Q: The target is dirigent protein 8 from Arabidopsis thaliana, possibly just one domain of it: DELGRTMNGKHLGPYKKEKLTHLRVYWHNSVNGRNPSSVMIQQPVLNSSLSGSITMMDDPLTFDVPRNATVVGQAQGMYVAAAQGEIGFLMVMNFAFTTGKYNGSTITILGRNVVMSKVREMPVVGGSGIFRFARGYVEARTKSFDLKAGC

The starting design is a 94-residue minibinder: QSALDDIRNEGALTTDVQQLTVRYRPNLEFLTPEERAAYLAGESPSFGDPNVEEVPADNESKLPLFPDDEEDEEAEEAARAAMRDYLLRLIEAQ

This is the structural model for those sequences.
Amino acid sequence: DELGRTMNGKHLGPYKKEKLTHLRVYWHNSVNGRNPSSVMIQQPVLNSSLSGSITMMDDPLTFDVPRNATVVGQAQGMYVAAAQGEIGFLMVMNFAFTTGKYNGSTITILGRNVVMSKVREMPVVGGSGIFRFARGYVEARTKSFDLKAGC
Amino acid sequence: QSALDDIRNEGALTTDVQQLTVRYRPNLEFLTPEERAAYLAGESPSFGDPNVEEVPADNESKLPLFPDDEEDEEAEEAARAAMRDYLLRLIEAQ
Repeated sequence: DELGRTMNGKHLGPYKKEKLTHLRVYWHNSVNGRNPSSVMIQQPVLNSSLSGSITMMDDPLTFDVPRNATVVGQAQGMYVAAAQGEIGFLMVMNFAFTTGKYNGSTITILGRNVVMSKVREMPVVGGSGIFRFARGYVEARTKSFDLKAGC
Repeated sequence: QSALDDIRNEGALTTDVQQLTVRYRPNLEFLTPEERAAYLAGESPSFGDPNVEEVPADNESKLPLFPDDEEDEEAEEAARAAMRDYLLRLIEAQ
């Protein structure tokens, strides 16, 4: 089958010797208010669309959901509203770890994030430190959204 | 001030939390022999880390891998709906 034969060098059976590492983190993106972690630096440029907007982010990463969980790194980069017909972002970011054995290492993500979808997939295009030459993907799910008026 | 600025300024700090599962493998062609041996022996740099699981590649998406993977579907749907409404308001404001 020609469609299934484009593989890295040698195919050594059913991949029984390879393992994927699954790392769970929580990404906390805060906008508006006095102390946001992400700031829009370019306003939308098309009517009735977010298209063209650019937001710079320096968002904490944690190993647990609560906002007061220990910060283990930062998602740093930008998200760009590139889609006109749906709400979709080009994500360009590094997960820069600041604790433990990951301290000083990064995972690099370049991908598409259609935030209305239940599950989104974004490629891992590489990394640094212990993540050097990493290949894979990030699966994202929205865990919570808090619009706090008056806080 | 534009209508978009009003929406952003009237809202207090708005936070969304995204659950991320990073699934990756090293490119074995570029690992040192020591790194490759550790990877193939199952000795990940994250040994003992409860936030990391190692799963055979052919089984990566079949079962929940973390304690909170049996998530509250209703709460997550509500969060997505609230986020959608917020983003649509931003679109309508311009």

What is the site like?

A: It is mostly beta strands and their adjoining loops. The binder's long first strand pairs with the target's backbone on both sides, around T21–V31 and R135–K148, while its second strand and helices cover nearby surfaces. All structures and effects here are computed predictions, with no experimental confirmation.

Q: What does Y24W, in the binder's first strand, do?

A: Predicted binding is unchanged. Both rings lie against the target's T21 and F131, and the backbone hydrogen bond to T21 persists. Tryptophan trades contact with the target's A134 for L23, apparently an even exchange, and the starting sequence remains the working design.

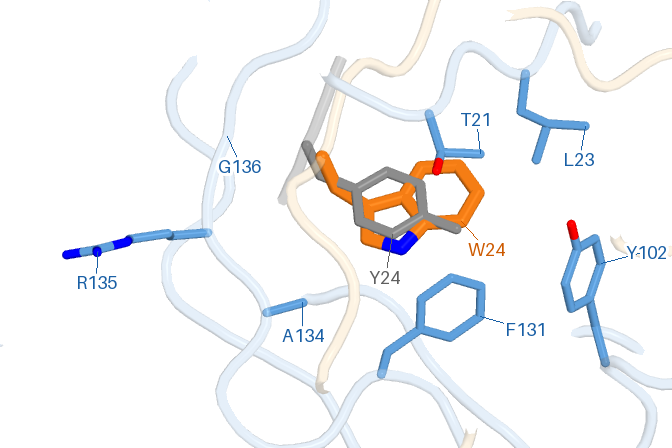
Y24W near the target's T21, L23, F131 and A134, with the old side chain gray, the new one orange and target residues blue. In every panel, a dashed line is a polar contact in that particular model; the text counts only contacts that most of the models share.

Q: And R23S, next door?

A: The model finds no real difference, so arginine stays. Serine gives up a salt bridge to the target's E139 and packing against H22, but still hydrogen-bonds to H22 and pairs with the backbone of Y137. That salt bridge seems dispensable.

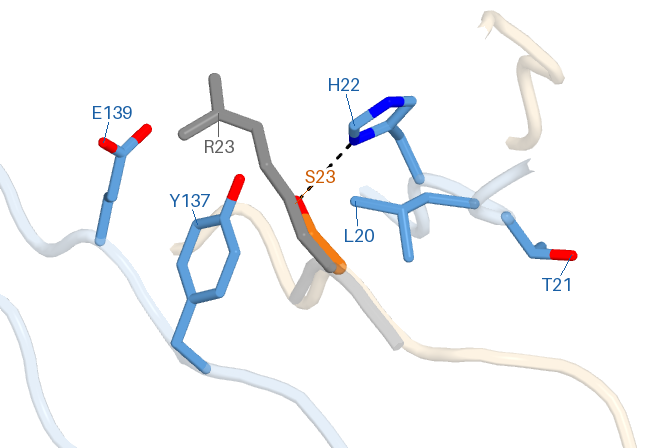
R23S with the target's H22, Y137 and E139.

Q: How does the mutant L65Y/A79E, in a loop and the third helix, fare?

A: It is inferior by the score and is dropped. The binder's L65 rests on the target's H22, whereas tyrosine finds no lasting partner. Glutamate at 79 still touches the target's S144 and adds a hydrogen bond to the backbone of F145. Losing the leucine contact may be the cost, but the two replacements cannot be separated.

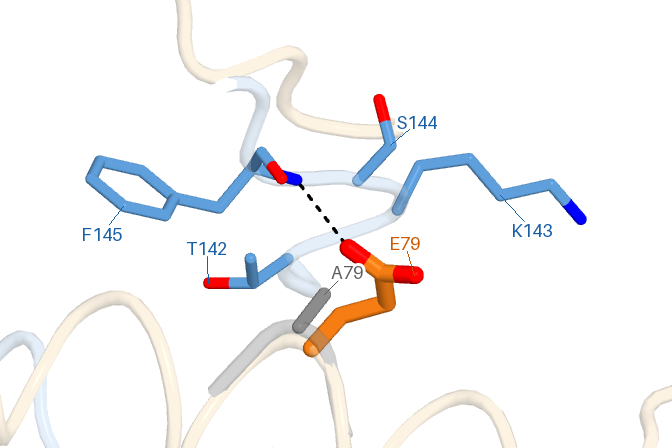
A79E beside the target's S144 and F145.

Q: What about E53I in the second strand?

A: Predicted affinity holds level, and glutamate is retained. Either residue meets the target's H22 through backbone hydrogen bonding alone, which probably explains why the side chain matters little.

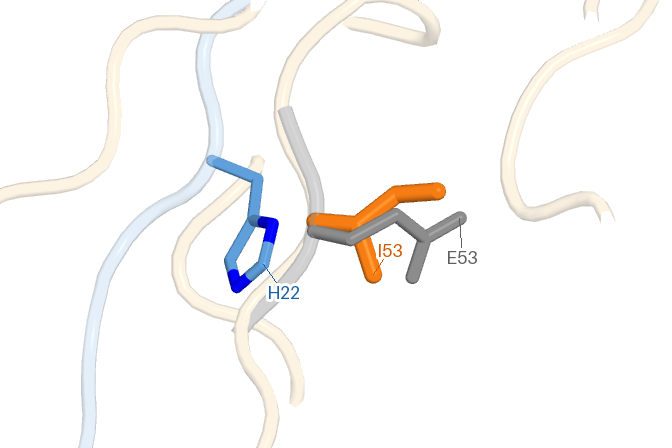
E53I next to the target's H22.

Q: What follows from Y39E in the second helix?

A: This mutant is about as likely to bind, by the model, and is set aside. Tyrosine lies against the target's E18 and hydrogen-bonds to the backbone of K19, while glutamate only grazes I130. New contacts elsewhere, including the binder's R25 against the target's E18, may compensate.

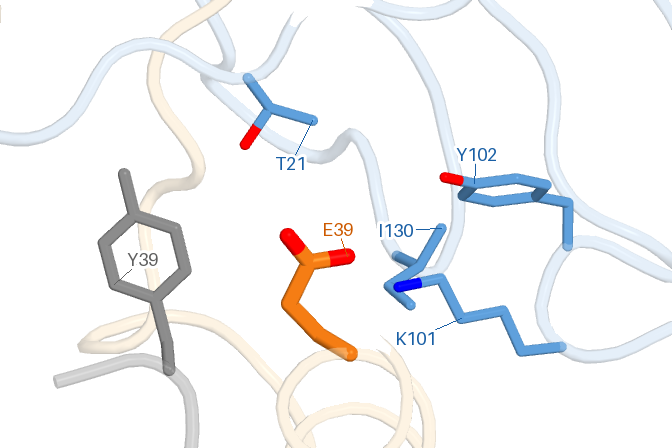
Y39E with the target's T21, K101, Y102 and I130, the old binder overlaid on the new pose.

Q: And L88F in the third helix?

A: The score hardly moves, so leucine stays. It only brushes the target's I87, and the larger phenylalanine makes fuller contact, but that extra hydrophobic packing brings no evident gain.

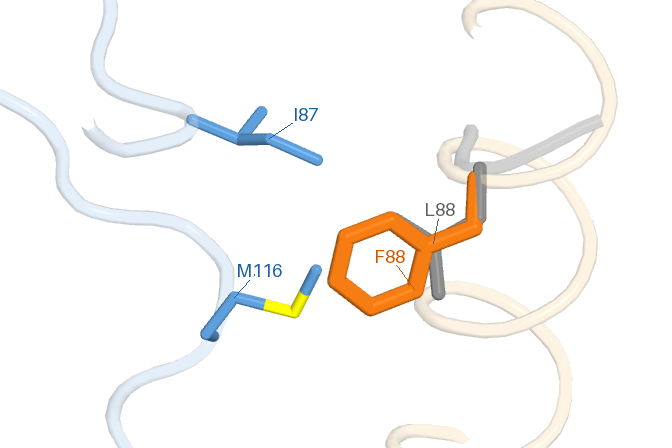
L88F near the target's I87 and M116.

Q: What happens with R8L/Q18V, in the first helix and first strand?

A: Predicted binding is improved, and this becomes the working design. The binder's R8 makes only glancing contacts, whereas leucine settles on the target's M40 and forms a backbone hydrogen bond with G33. The binder's Q18 hydrogen-bonds to the target's R120 and T142; valine instead sits against W27, F95 and V138.

The pose shifts too. The backbone partner of position 18 changes from the target's W27 to V25, so the strand slides by two residues and valine occupies the place formerly held by the binder's L20. A nonpolar, strand-favoring side chain plausibly suits that hydrophobic patch, though neither replacement can be credited alone.

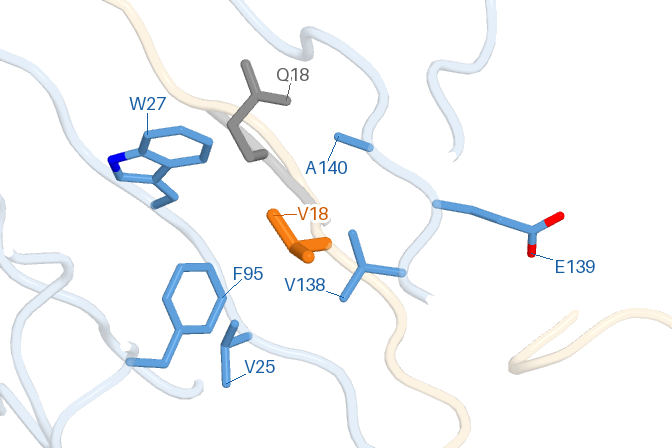
Q18V with the target's V25, W27, F95 and V138, the old binder overlaid on the new pose.

Q: What does L88I do in this pose?

A: Predicted affinity is much the same, and the replacement is not kept. Leucine's faint contact with the target's I87 disappears with isoleucine. Together with the phenylalanine result, this suggests that position 88 contributes little.

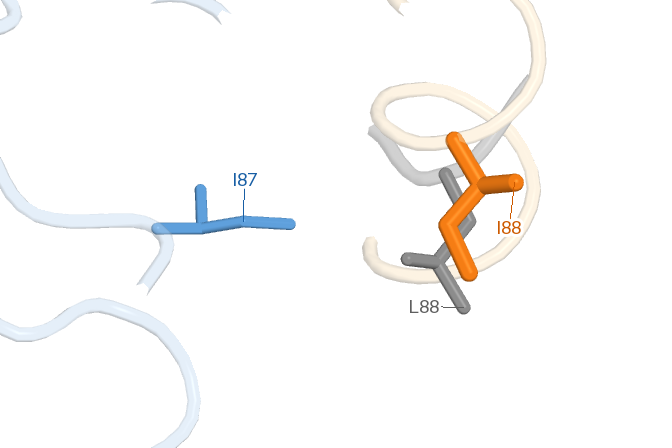
L88I near the target's I87.

Q: And G11E, in the loop before the first strand?

A: By the score it is a tie, so glycine remains. Both residues form a backbone hydrogen bond with the target's K148, and the new carboxylate makes no salt bridge to it. The binder's L8 loses its contacts with the target's G33 and M40, perhaps offset by new hydrogen bonds to N32.

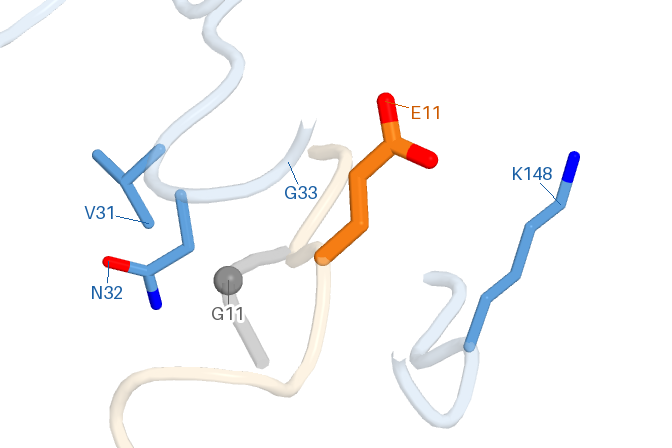
G11E with the target's N32, G33 and K148.

Q: How about T14L in the first strand?

A: Predicted binding is unchanged, and threonine stays. Leucine preserves the backbone bonds to the target's N29 and R67, and exchanges threonine's hydrogen bond to the S144 backbone for packing against T142 and F145. The polar and nonpolar options appear to balance.

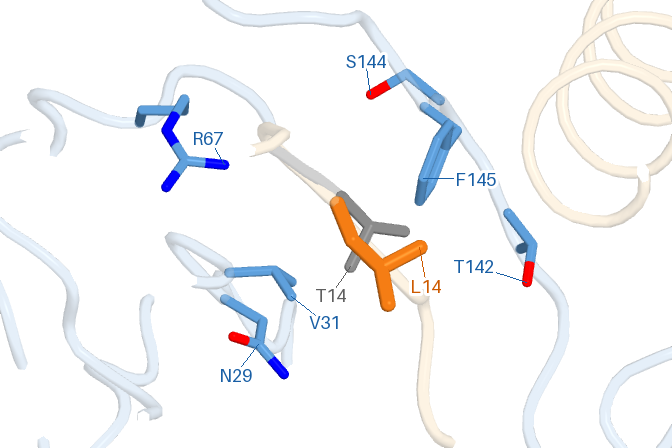
T14L among the target's N29, R67, T142, S144 and F145.

Q: What comes of A12V/Y24R, at opposite ends of that strand?

A: The mutant is neither more nor less likely to bind, by the model, and is not carried forward. Valine adds packing on the target's V31 to alanine's contact with F145. Arginine loses tyrosine's packing on the target's K19, T21 and I130, but still lies along F131 and A134 and hydrogen-bonds to the I130 backbone. Both may be neutral, or their effects may cancel.

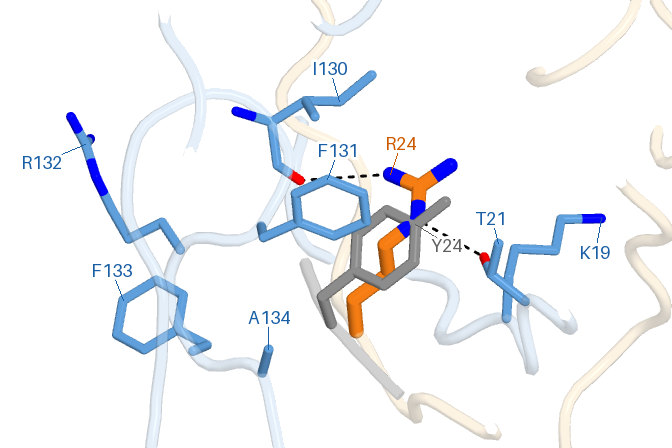
Y24R with the target's K19, T21, I130, F131 and A134.

Q: What about P56D in the second strand?

A: Predicted affinity is higher, and the replacement joins the working design. Proline scarcely reaches the target's L20, whereas aspartate forms a salt bridge with K19. The binder's S44 also gains a hydrogen bond to that lysine. Giving the positive charge these partners is a likely reason for the gain.

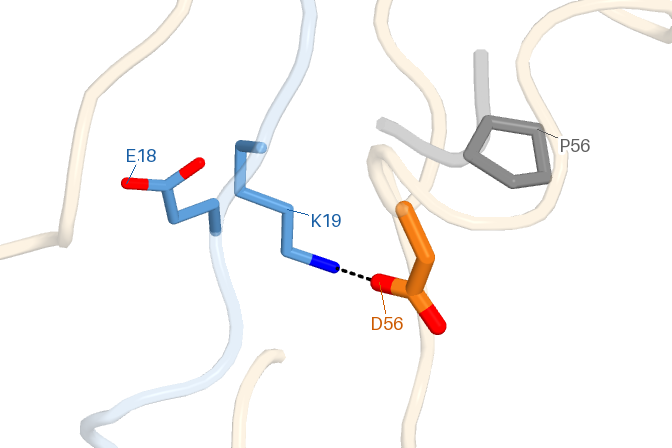
P56D beside the target's E18 and K19.

Q: And S44T, in the loop after the second helix?

A: This mutant is superior by the score and becomes the working design. Serine and threonine both hydrogen-bond to the target's K19, so the local contacts do not explain the gain. Elsewhere, packing appears between the binder's T15, V22 and E35 and the target's Y26, V124 and K101, respectively, which may contribute.

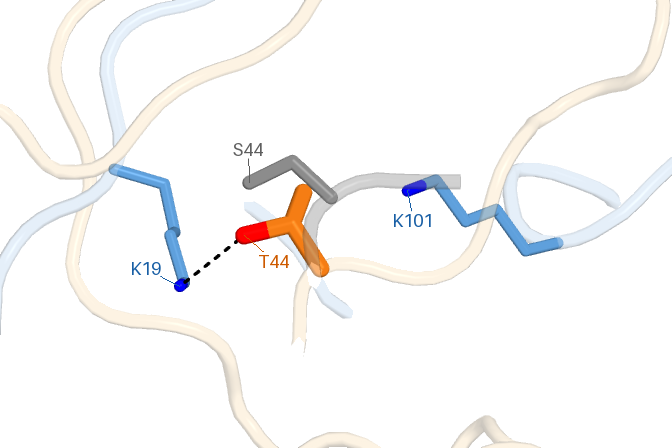
S44T near the target's K19 and K101.

Q: How does D16E/E54M, with one replacement in each strand, turn out?

A: Predicted binding is reduced, so both are discarded. Glutamate at 16 preserves aspartate's salt bridge to the target's R120 and hydrogen bond to T142. Methionine at 54 still touches the target's K19 but, lacking a carboxylate, loses the salt bridge to K101 and the hydrogen bond to Y102, as well as packing on T21. That makes E54M the likelier cause, although it is not tested alone.

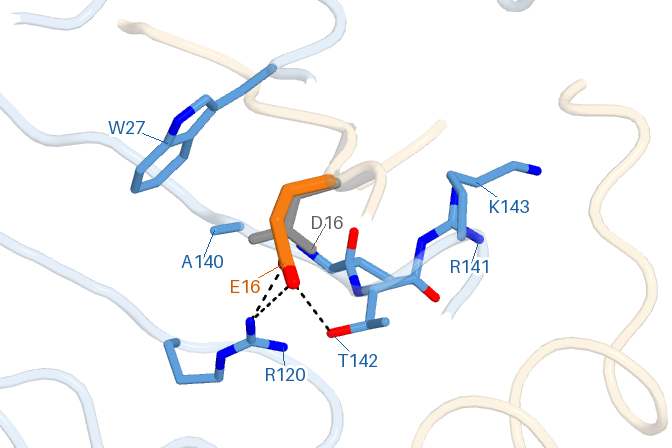
D16E with the target's W27, R120, R141 and T142.

Q: What does R89F in the third helix do?

A: It leaves the binder less likely to bind, by the model, and arginine is kept. Arginine only skims the target's L147, and phenylalanine has no consistent partner. The cost may be indirect, since the binder's L8, E10 and L13 lose packing on the target's M40, L147 and K148, respectively.

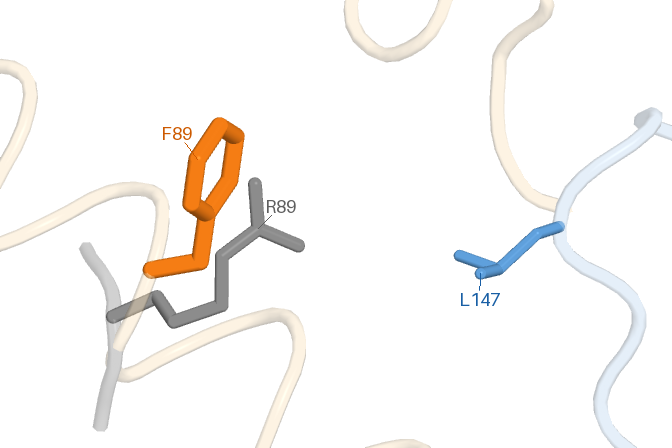
R89F near the target's L147.

Q: And Y86F, in the same helix?

A: Predicted affinity is essentially unchanged, so tyrosine stays. Either ring lies against the target's F145 and L147, suggesting that the hydroxyl is unnecessary for this contact.

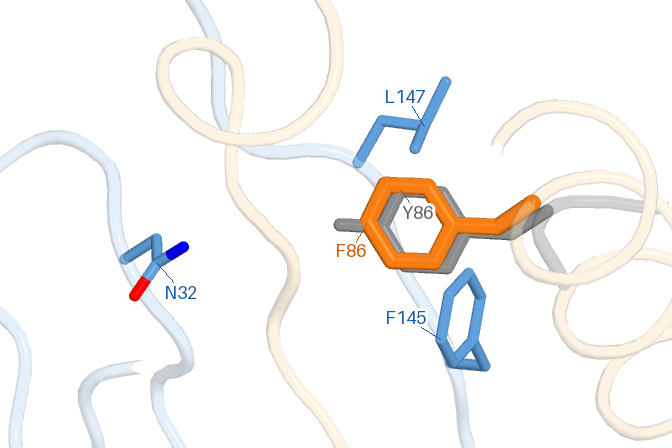
Y86F with the target's N32, F145 and L147.

Q: Which design comes out best overall?

A: The one carrying R8L/Q18V/S44T/P56D. It is far superior to the start by the score, and its predicted interface is confident.

Its sequence is: QSALDDILNEGALTTDVVQLTVRYRPNLEFLTPEERAAYLAGETPSFGDPNVEEVDADNESKLPLFPDDEEDEEAEEAARAAMRDYLLRLIEAQ

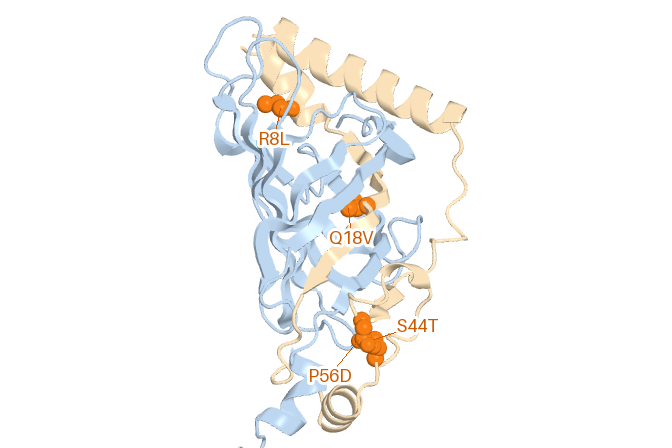
The whole final complex, with the target pale blue, the binder pale orange and side chains that differ from the start as orange spheres.

Q: What does this target want from a binder?

A: The predictions favor a long strand, binder positions 12–24, paired with the target's backbone on both sides. Nonpolar side chains at 18 and 20 fill the patch around the target's F95 and V138, and an acid at 16 meets R120. The binder's L8, introduced together with V18, covers the target's M40. In the third helix, the binder's M83 and an aromatic ring at 86 cover the target's F145, while L87 and I91 meet its I87.

Around the target's K19 and K101, the model favors acidic and hydroxyl-bearing partners: aspartate at binder position 56, glutamate at 54 and threonine at 44. Binder positions 11, 14, 23, 24, 39, 53 and 88 tolerate the replacements tried, with no predicted gain. The predictions argue against phenylalanine at 89, where it finds nothing to rest on, and against the pairs L65Y/A79E and D16E/E54M, which respectively give up leucine's packing on the target's H22 and the polar links to its K101 and Y102.